Student: The target is the co-chaperone DjlA N-terminal domain-containing protein from Flammeovirga: MNTLPKDLTILETFNFSADEKLSILRFSNMIAAADGKVHKGEITFMVDLIENLKLPISAPLEANNLSFDDVASTIKKMTINKKVLAFEIFKSMIESDNEVHEKEVKIFHKLRMMIDPKKNLNI

The starting nanobody, numbered sequentially along its chain, is: QVQLQQSGGGLVQAGGSLRLSCAASGRTSSIFLLGWFRQAPGKEREFVGGIIPLFGVITYADSVRGRFTISRDDAKATVYLQMNSLKPEDTAVYYCATTTDLRNYDSAEKQDIWGQGTQVTVSS

Predicted structure:
């Protein structure tokens, strides 16, 4: 099983729309900020994500306008394959500093339950 | 161009507190992050903590986590370092600095602009 931080280059093949990219970036940042303890691994992952999504470095400012509900709405409309990849990115963000934090997992599961309440996707 | 003006500092007894300020002027919209560094006599500059406004995050070196707090006042373009429970080993010249190199925000060699430095002395 690959680790998504090293395989972010596959993001180009999924042809995410601009709104989808900003939603992925926004939720990744929500994970990083969830417990108020941000480590270098999380910051490095965010920079890698911006680059692999082909976004300008200012993209986090634009993404900050998106609420949790905005993000959830956008992700809910994605194709199955896009949803699975987005959630692999979020899992990788949680694991980016080699520690798993309770508040990061909580916000991740909140989104997962909104997107796949019946657990029909392997996310 | 960006300029960083520091204030605060001085002499304080162990266990005490000090607050440092770093006021940015010029083209402050180009500041992607602002960090605090310190240099004790005979040592290299080391990262203390920093704020990355683009991501809305604040990070700290392990040696100061829980004792130091970074905050900002966007209207004044000023970042603060609140230092509590000070120890003699916190004695150093403190610098604020900024860089556009987000991956290397904690590296003294990768900072683009430095404040003038402020002495903090903690007596036992």
């Amino acid at each position: 099983m690959n680790t998504l931080p090293k395989d972010l280059t596959i993001l180009e093949t999924f042809n995410f729309s601009a709104d989808e990219k900003l939603s992925i970036l926004r939720f990744s940042n929500m994970i990083a900020a969830a417990d108020g303890k941000v480590h270098k691994g999380e910051i490095t992952f965010m920079v890698d994500l911006i680059e692999n999504l082909k976004l300008p470095i200012s993209a986090p400012l634009e993404a900050n306008n998106l609420s949790f509900d905005d993000v959830a709405s956008t992700i809910k409309k994605m194709t199955i394959n896009k949803k699975v990849l987005a959630f692999e990115i979020f899992k990788s963000m949680i694991e980016s500093d080699n520690e798993v934090h309770e508040k990061e997992v909580k916000i991740f599961h909140k989104l997962r339950m909104m997107i796949d309440p019946k657990k029909n996707l392997n996310i | 161009q960006v300029q960083l003006q520091q204030s605060g500092g001085g002499l304080v007894q162990a266990g005490g507190s000090l607050r440092l300020s770093c006021a940015a002027s010029g083209r402050t919209s180009s500041i992607f992050l602002l960090g605090w560094f310190r240099q004790a006599p005979g040592k290299e500059r080391e990262f203390v903590g920093g704020i990355i406004p683009l991501f809305g995050v604040i990070t700290y070196a392990d040696s100061v986590r829980g004792r130091f707090t970074i905050s900002r006042d966007d209207a004044k373009a000023t970042v603060y370092l609140q230092m509590n429970s000070l120890k003699p080993e916190d004695t150093a010249v403190y610098y604020c600095a900024t860089t556009t190199d987000l991956r290397n925000y904690d590296s003294a060699e990768k900072q683009d602009i430095w404040g003038q430095g402020t002495q903090v002395t903690v007596s036992s």

All structures and changes in binding here are computed predictions, unconfirmed by measurement.

What does R103->K + Y105->Q do in the binder's CDR3?

Tutor: It is predicted to be very damaging. R103 lies against target V47 and forms salt bridges with target D48 and E51, while Y105 rests on target K40 and I43. Lysine keeps the charge with less reach, and glutamine removes the ring. No reliable pose emerges, and neither swap can be blamed separately.

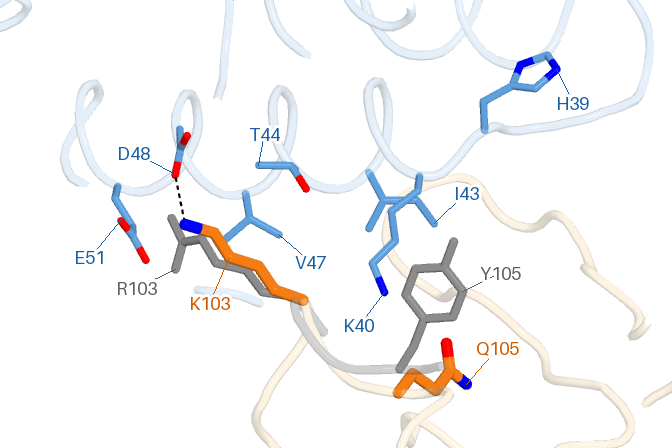
R103->K + Y105->Q, with old side chains gray, new ones orange, and target residues, including K40, D48 and E51, blue. The close-ups each come from a single predicted structure, whose polar contacts are dashed; a bond that most other predictions lack is treated as absent in the text.

Student: What about I58->E + R103->S?

Tutor: This candidate comes out far behind. I58, in CDR2, only grazes target V38, whereas serine at 103 cannot replace arginine's salt bridges. That makes 103 the likelier cause, though the new pose is uncertain.

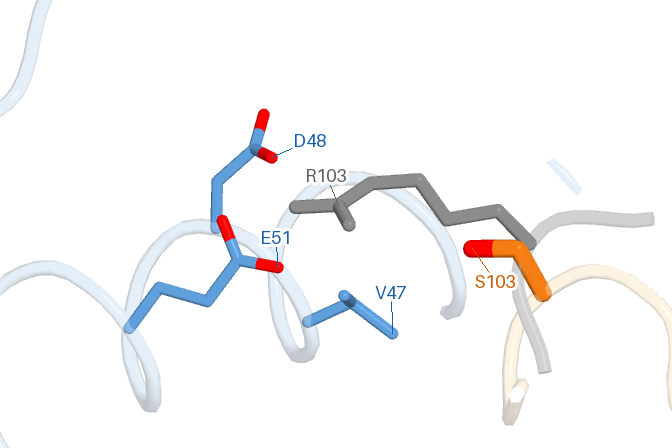
R103->S beside target V47, D48 and E51.

Student: And S29->D + I52->L?

Tutor: The pair is predicted to be tolerated, without gain, so the parent sequence stays. Position 29, in CDR1, has no lasting target contact either way. In CDR2, leucine meets target I43 as isoleucine does, consistent with their similar size and hydrophobicity.

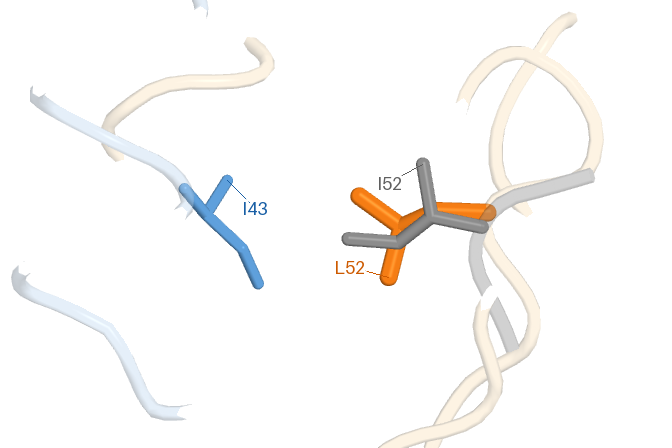
I52->L beside target I43.

Student: How does R103->M fare alone?

Tutor: It is far less likely to bind, by the model, and cannot be placed reliably. Methionine is long and could cover target V47, but it has no charge for target D48 and E51. Hydrophobic length apparently isn't enough.

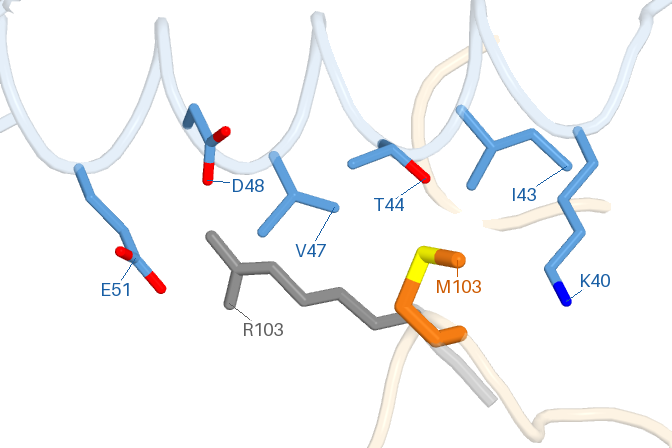
R103->M near target V47, D48 and E51.

Student: What happens with V57->W + Y105->D?

Tutor: It comes out behind, despite new contacts. Where V57 in CDR2 touches target V38, tryptophan adds target A32, E42, I43 and M46 and hydrogen-bonds to N29. D105 forms a salt bridge with target K40 but leaves I43, and binder L102 loses target V47. The losses may outweigh the gains.

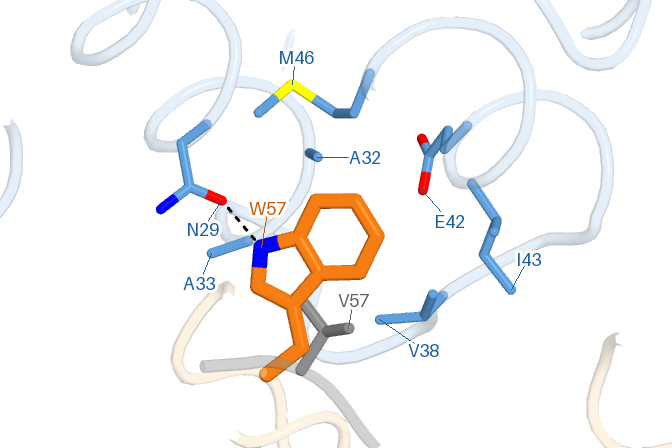
V57->W among target N29, A32, V38, E42, I43 and M46.

Student: And Y105->F + D106->Q?

Tutor: The prediction puts it far behind, with no dependable pose. Both original residues lean on target K40, and D106 pairs with its charge. Removing that acid along with tyrosine's hydroxyl plausibly leaves the lysine poorly matched.

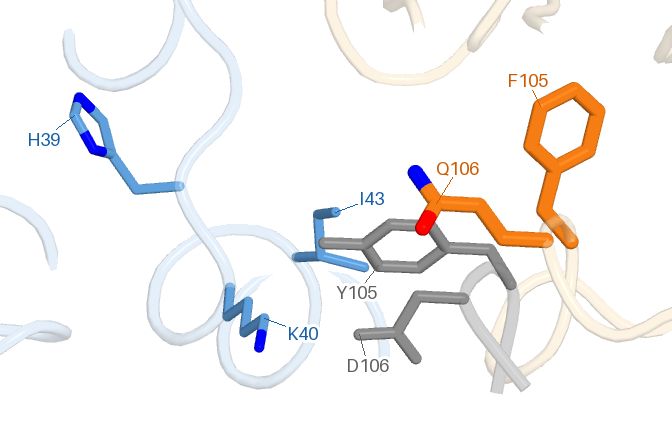
Y105->F + D106->Q beside target H39, K40 and I43.

Student: What about V57->L + D112->E?

Tutor: This is predicted to be advantageous and becomes the parent sequence. Leucine keeps target V38 and extends to A32 and A33, small hydrophobic residues that suit its longer reach. Framework R65 of the binder gains hydrogen bonds to target H39 and the V38 backbone. Position 112 makes no regular contact, so leucine is the likelier contributor, though it isn't isolated.

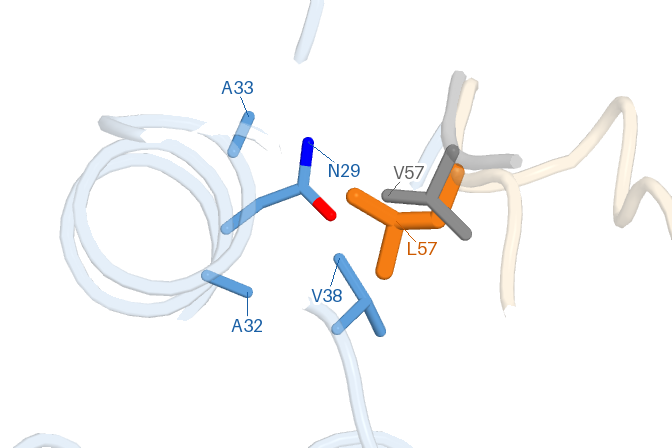
V57->L near target N29, A32, A33 and V38.

Student: What does R103->D do to that parent sequence?

Tutor: It makes it less likely to bind, by the model. The salt bridges to target D48 and E51 vanish, as expected on reversing the charge. The binder shifts, and D103 hydrogen-bonds to target T44, apparently an incomplete replacement.

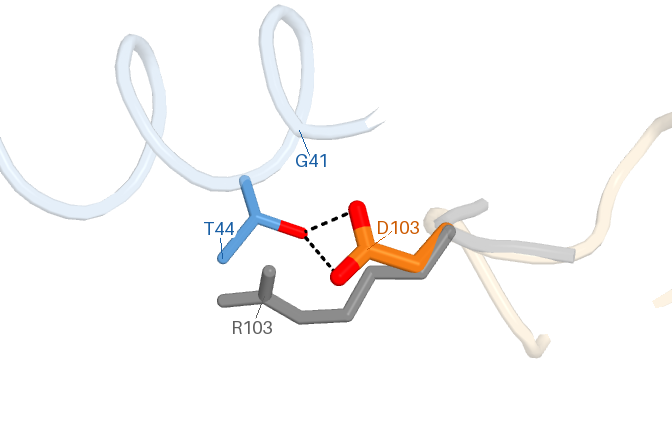
R103->D near target G41 and T44, with the old binder overlaid on the new pose.

Student: And S29->D + I58->T?

Tutor: It comes out level and isn't kept. Position 29 still has no stable partner, and 58 only brushes target V38. Binder R65 loses its bond to the target's V38 backbone at no evident cost.

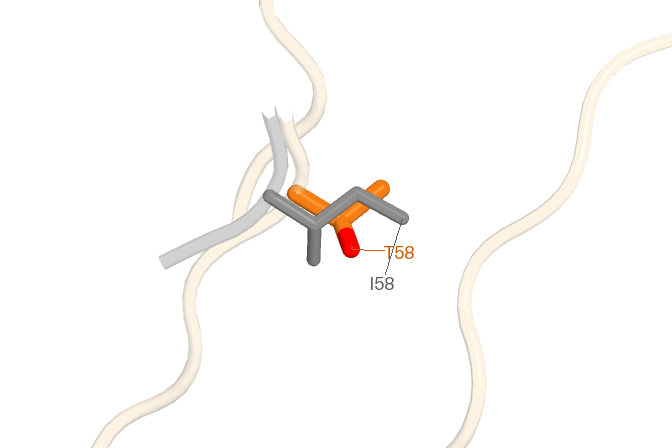
I58->T, with no target residue close enough to draw.

Student: How about I52->F + Y105->D?

Tutor: Together they are predicted to be tolerated, leaving the parent sequence unchanged. F52 retains target I43, while D105 gives up tyrosine's packing and its hydrogen bond to the target's K40 backbone. Binder F32 and F55 both gain contact with target I43, which may compensate.

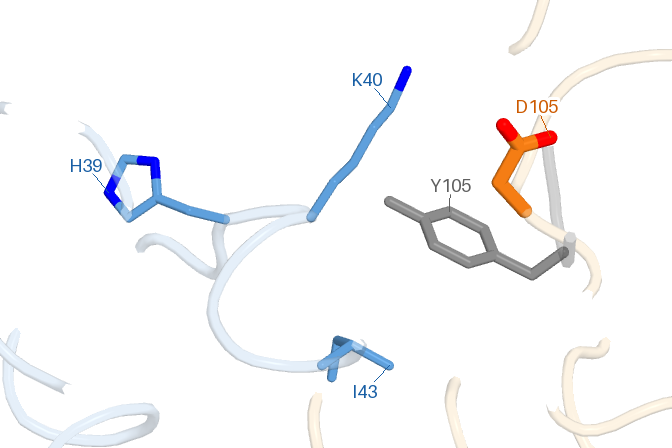
Y105->D near target H39, K40 and I43.

Student: What about K110->A?

Tutor: It comes out ahead in the prediction and is carried forward. Neither side chain at this CDR3 position engages the target consistently, so the contacts don't explain the gain.

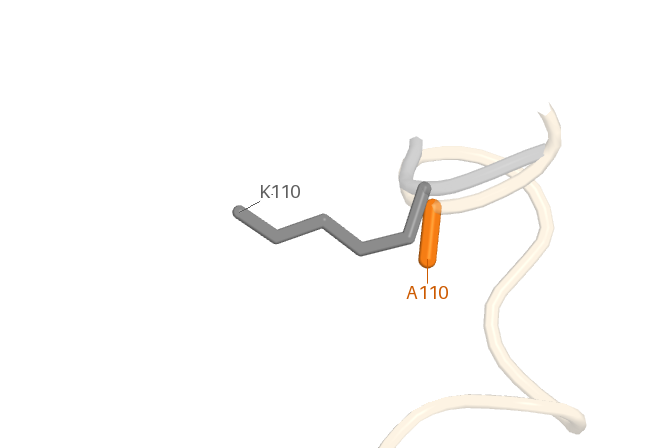
K110->A, with no target residue within drawing range.

Student: And F55->H + Y105->W?

Tutor: That is predicted to be severely damaging. F55, in CDR2, sits against the hydrophobic target residues M46, V47, I50 and P60, with its backbone hydrogen-bonded to target N29. The more polar histidine trades all this for target A32, A33 and I43. Tryptophan only skims the surface that Y105 holds, so either swap could contribute.

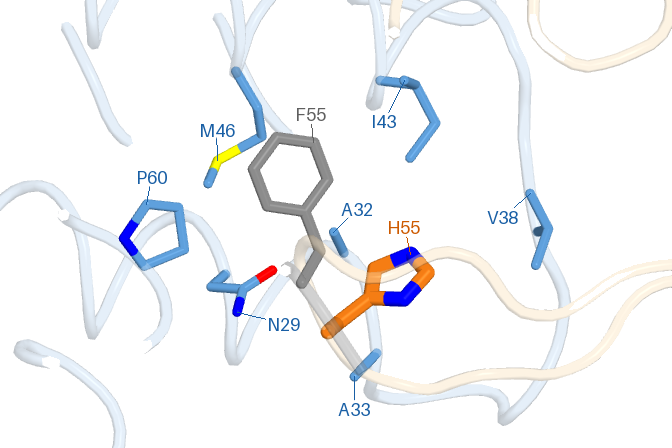
F55->H among target N29, A32, A33, I43, M46 and P60.

Student: What comes of N104->L + Y105->F?

Tutor: This candidate falls behind. Position 104 just grazes target K40 in both forms. Phenylalanine preserves the ring's contacts with target K40 and I43 but loses the hydrogen bond to the K40 backbone. The missing hydroxyl may matter, though the accompanying leucine could too.

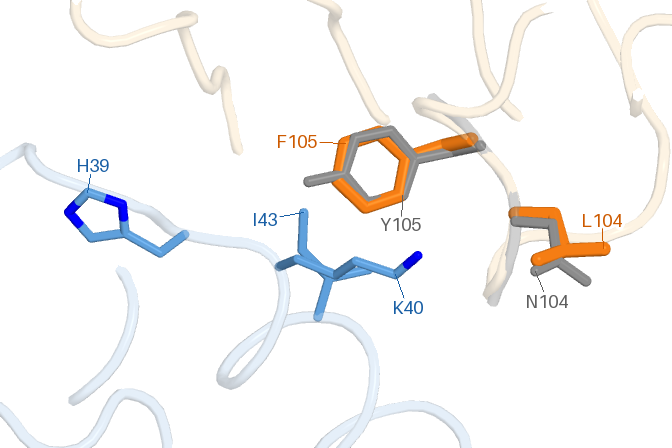
N104->L + Y105->F beside target H39, K40 and I43.

Student: And F55->S by itself?

Tutor: By the model, it is much less likely to bind. Serine keeps the backbone hydrogen bond to target N29 but loses target M46, V47, I50 and P60. This single swap suggests that covering the hydrophobic patch is central to F55's value.

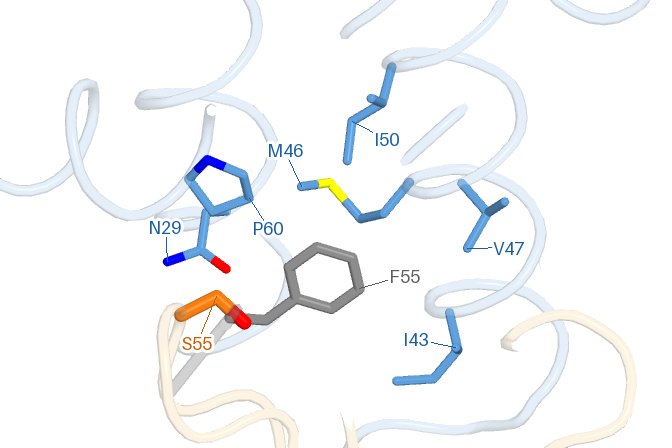
F55->S near target N29, M46, V47, I50 and P60.

Student: What about F55->Y + R103->K?

Tutor: It comes out far behind, although both swaps are conservative. Tyrosine brings a hydroxyl to the hydrophobic patch and loses target V47. Lysine still pairs with target D48 but loses E51, perhaps because it lacks arginine's broad charged head.

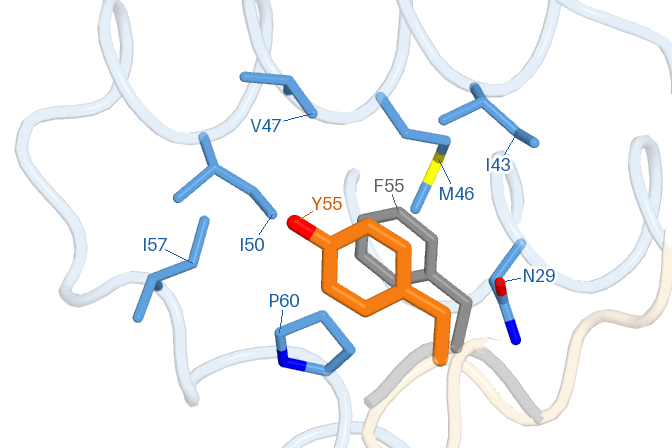
F55->Y near target M46, V47, I50 and P60.

Student: How does L57->G + Y105->F do?

Tutor: It is predicted to be highly damaging. With no side chain, glycine abandons target A32 and A33 and scarcely reaches V38, while binder T59 loses its packing on target V38 and I43. F105 again lacks tyrosine's hydrogen bond. The drop exceeds that of N104->L + Y105->F, suggesting that L57 matters.

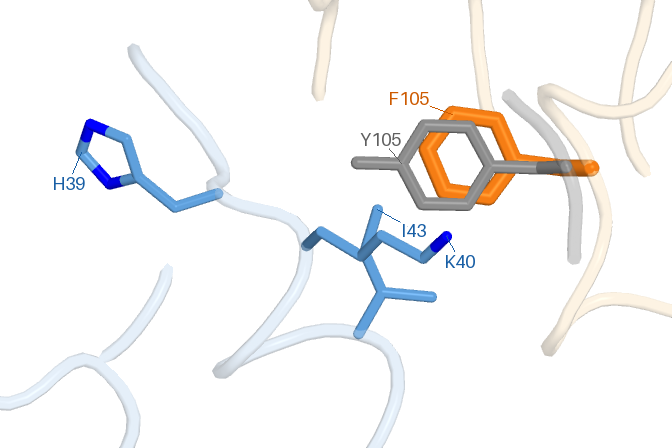
Y105->F beside target H39, K40 and I43.

Student: And F55->Y + Y105->F?

Tutor: The prediction places it behind the parent sequence. Y55 retains target I50 and P60 but loses M46 and V47, and F105 cannot bond to the target's K40 backbone. A hydroxyl is added where it seems unwelcome and removed where it had a partner.

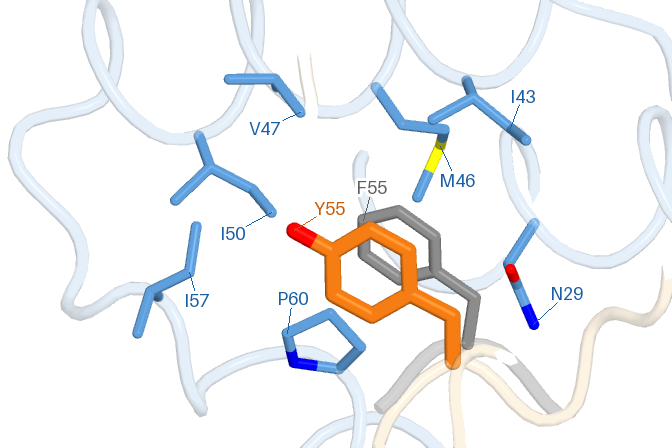
F55->Y among target N29, M46, V47, I50 and P60.

Student: What about D101->S + Q111->M?

Tutor: This candidate is more likely to bind, by the model, and both swaps are kept. Neither CDR3 position holds a target contact before or after. Elsewhere, binder F32 moves from target I57 to I43, binder L102 picks up target I57, and Y105 loses its bond to the target's K40 backbone, so that bond seems dispensable. The swaps may reshape the loop, but the contacts give no direct explanation.

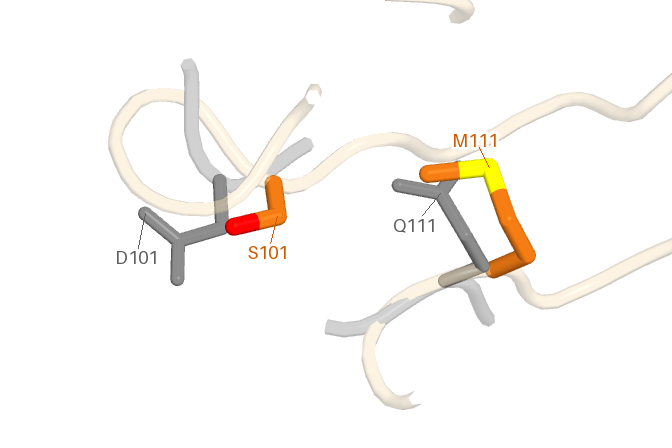
D101->S + Q111->M, with no target residue near enough to show.

Student: Which design is best overall?

Tutor: The one carrying V57->L + D101->S + K110->A + Q111->M + D112->E, which comes out far ahead of the start in the prediction: QVQLQQSGGGLVQAGGSLRLSCAASGRTSSIFLLGWFRQAPGKEREFVGGIIPLFGLITYADSVRGRFTISRDDAKATVYLQMNSLKPEDTAVYYCATTTSLRNYDSAEAMEIWGQGTQVTVSS

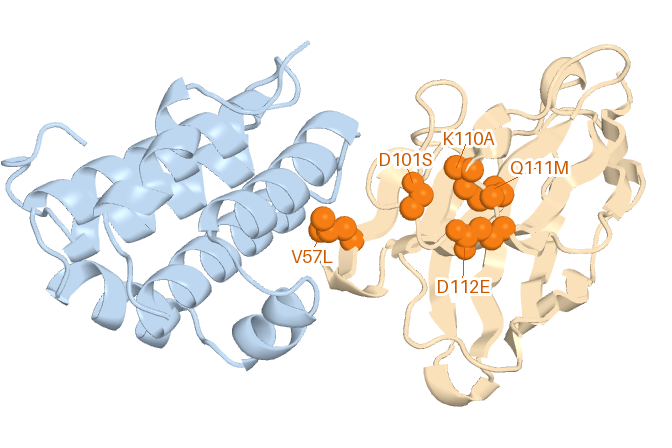
The whole final complex, with the target pale blue, the binder pale orange, and side chains that differ from the start as orange spheres.

Student: So what does this target want from a binder?

Tutor: The predictions favor a hydrophobic CDR2 alongside a charge-matched CDR3. In CDR2, that means phenylalanine at 55 for target M46, V47, I50 and P60, and leucine at 57 for target A32, A33 and V38. Binder F32, I52, L54 and L102 extend the hydrophobic surface, with some latitude at 52. Binder T59 and R65 add hydrogen bonds to the target's V38 backbone and H39, respectively.

In CDR3, they favor arginine at 103 for target D48 and E51, aspartate at 106 for target K40, and tyrosine at 105 against target K40 and I43. The case for 105 and 106 is weaker, since neither changes alone and one candidate tolerates D105. Swaps at CDR3 positions outside the interface can also help.

They argue against small or more polar residues at 55, glycine at 57, and replacing R103. Even lysine at 103 appears only in candidates predicted to fall far behind.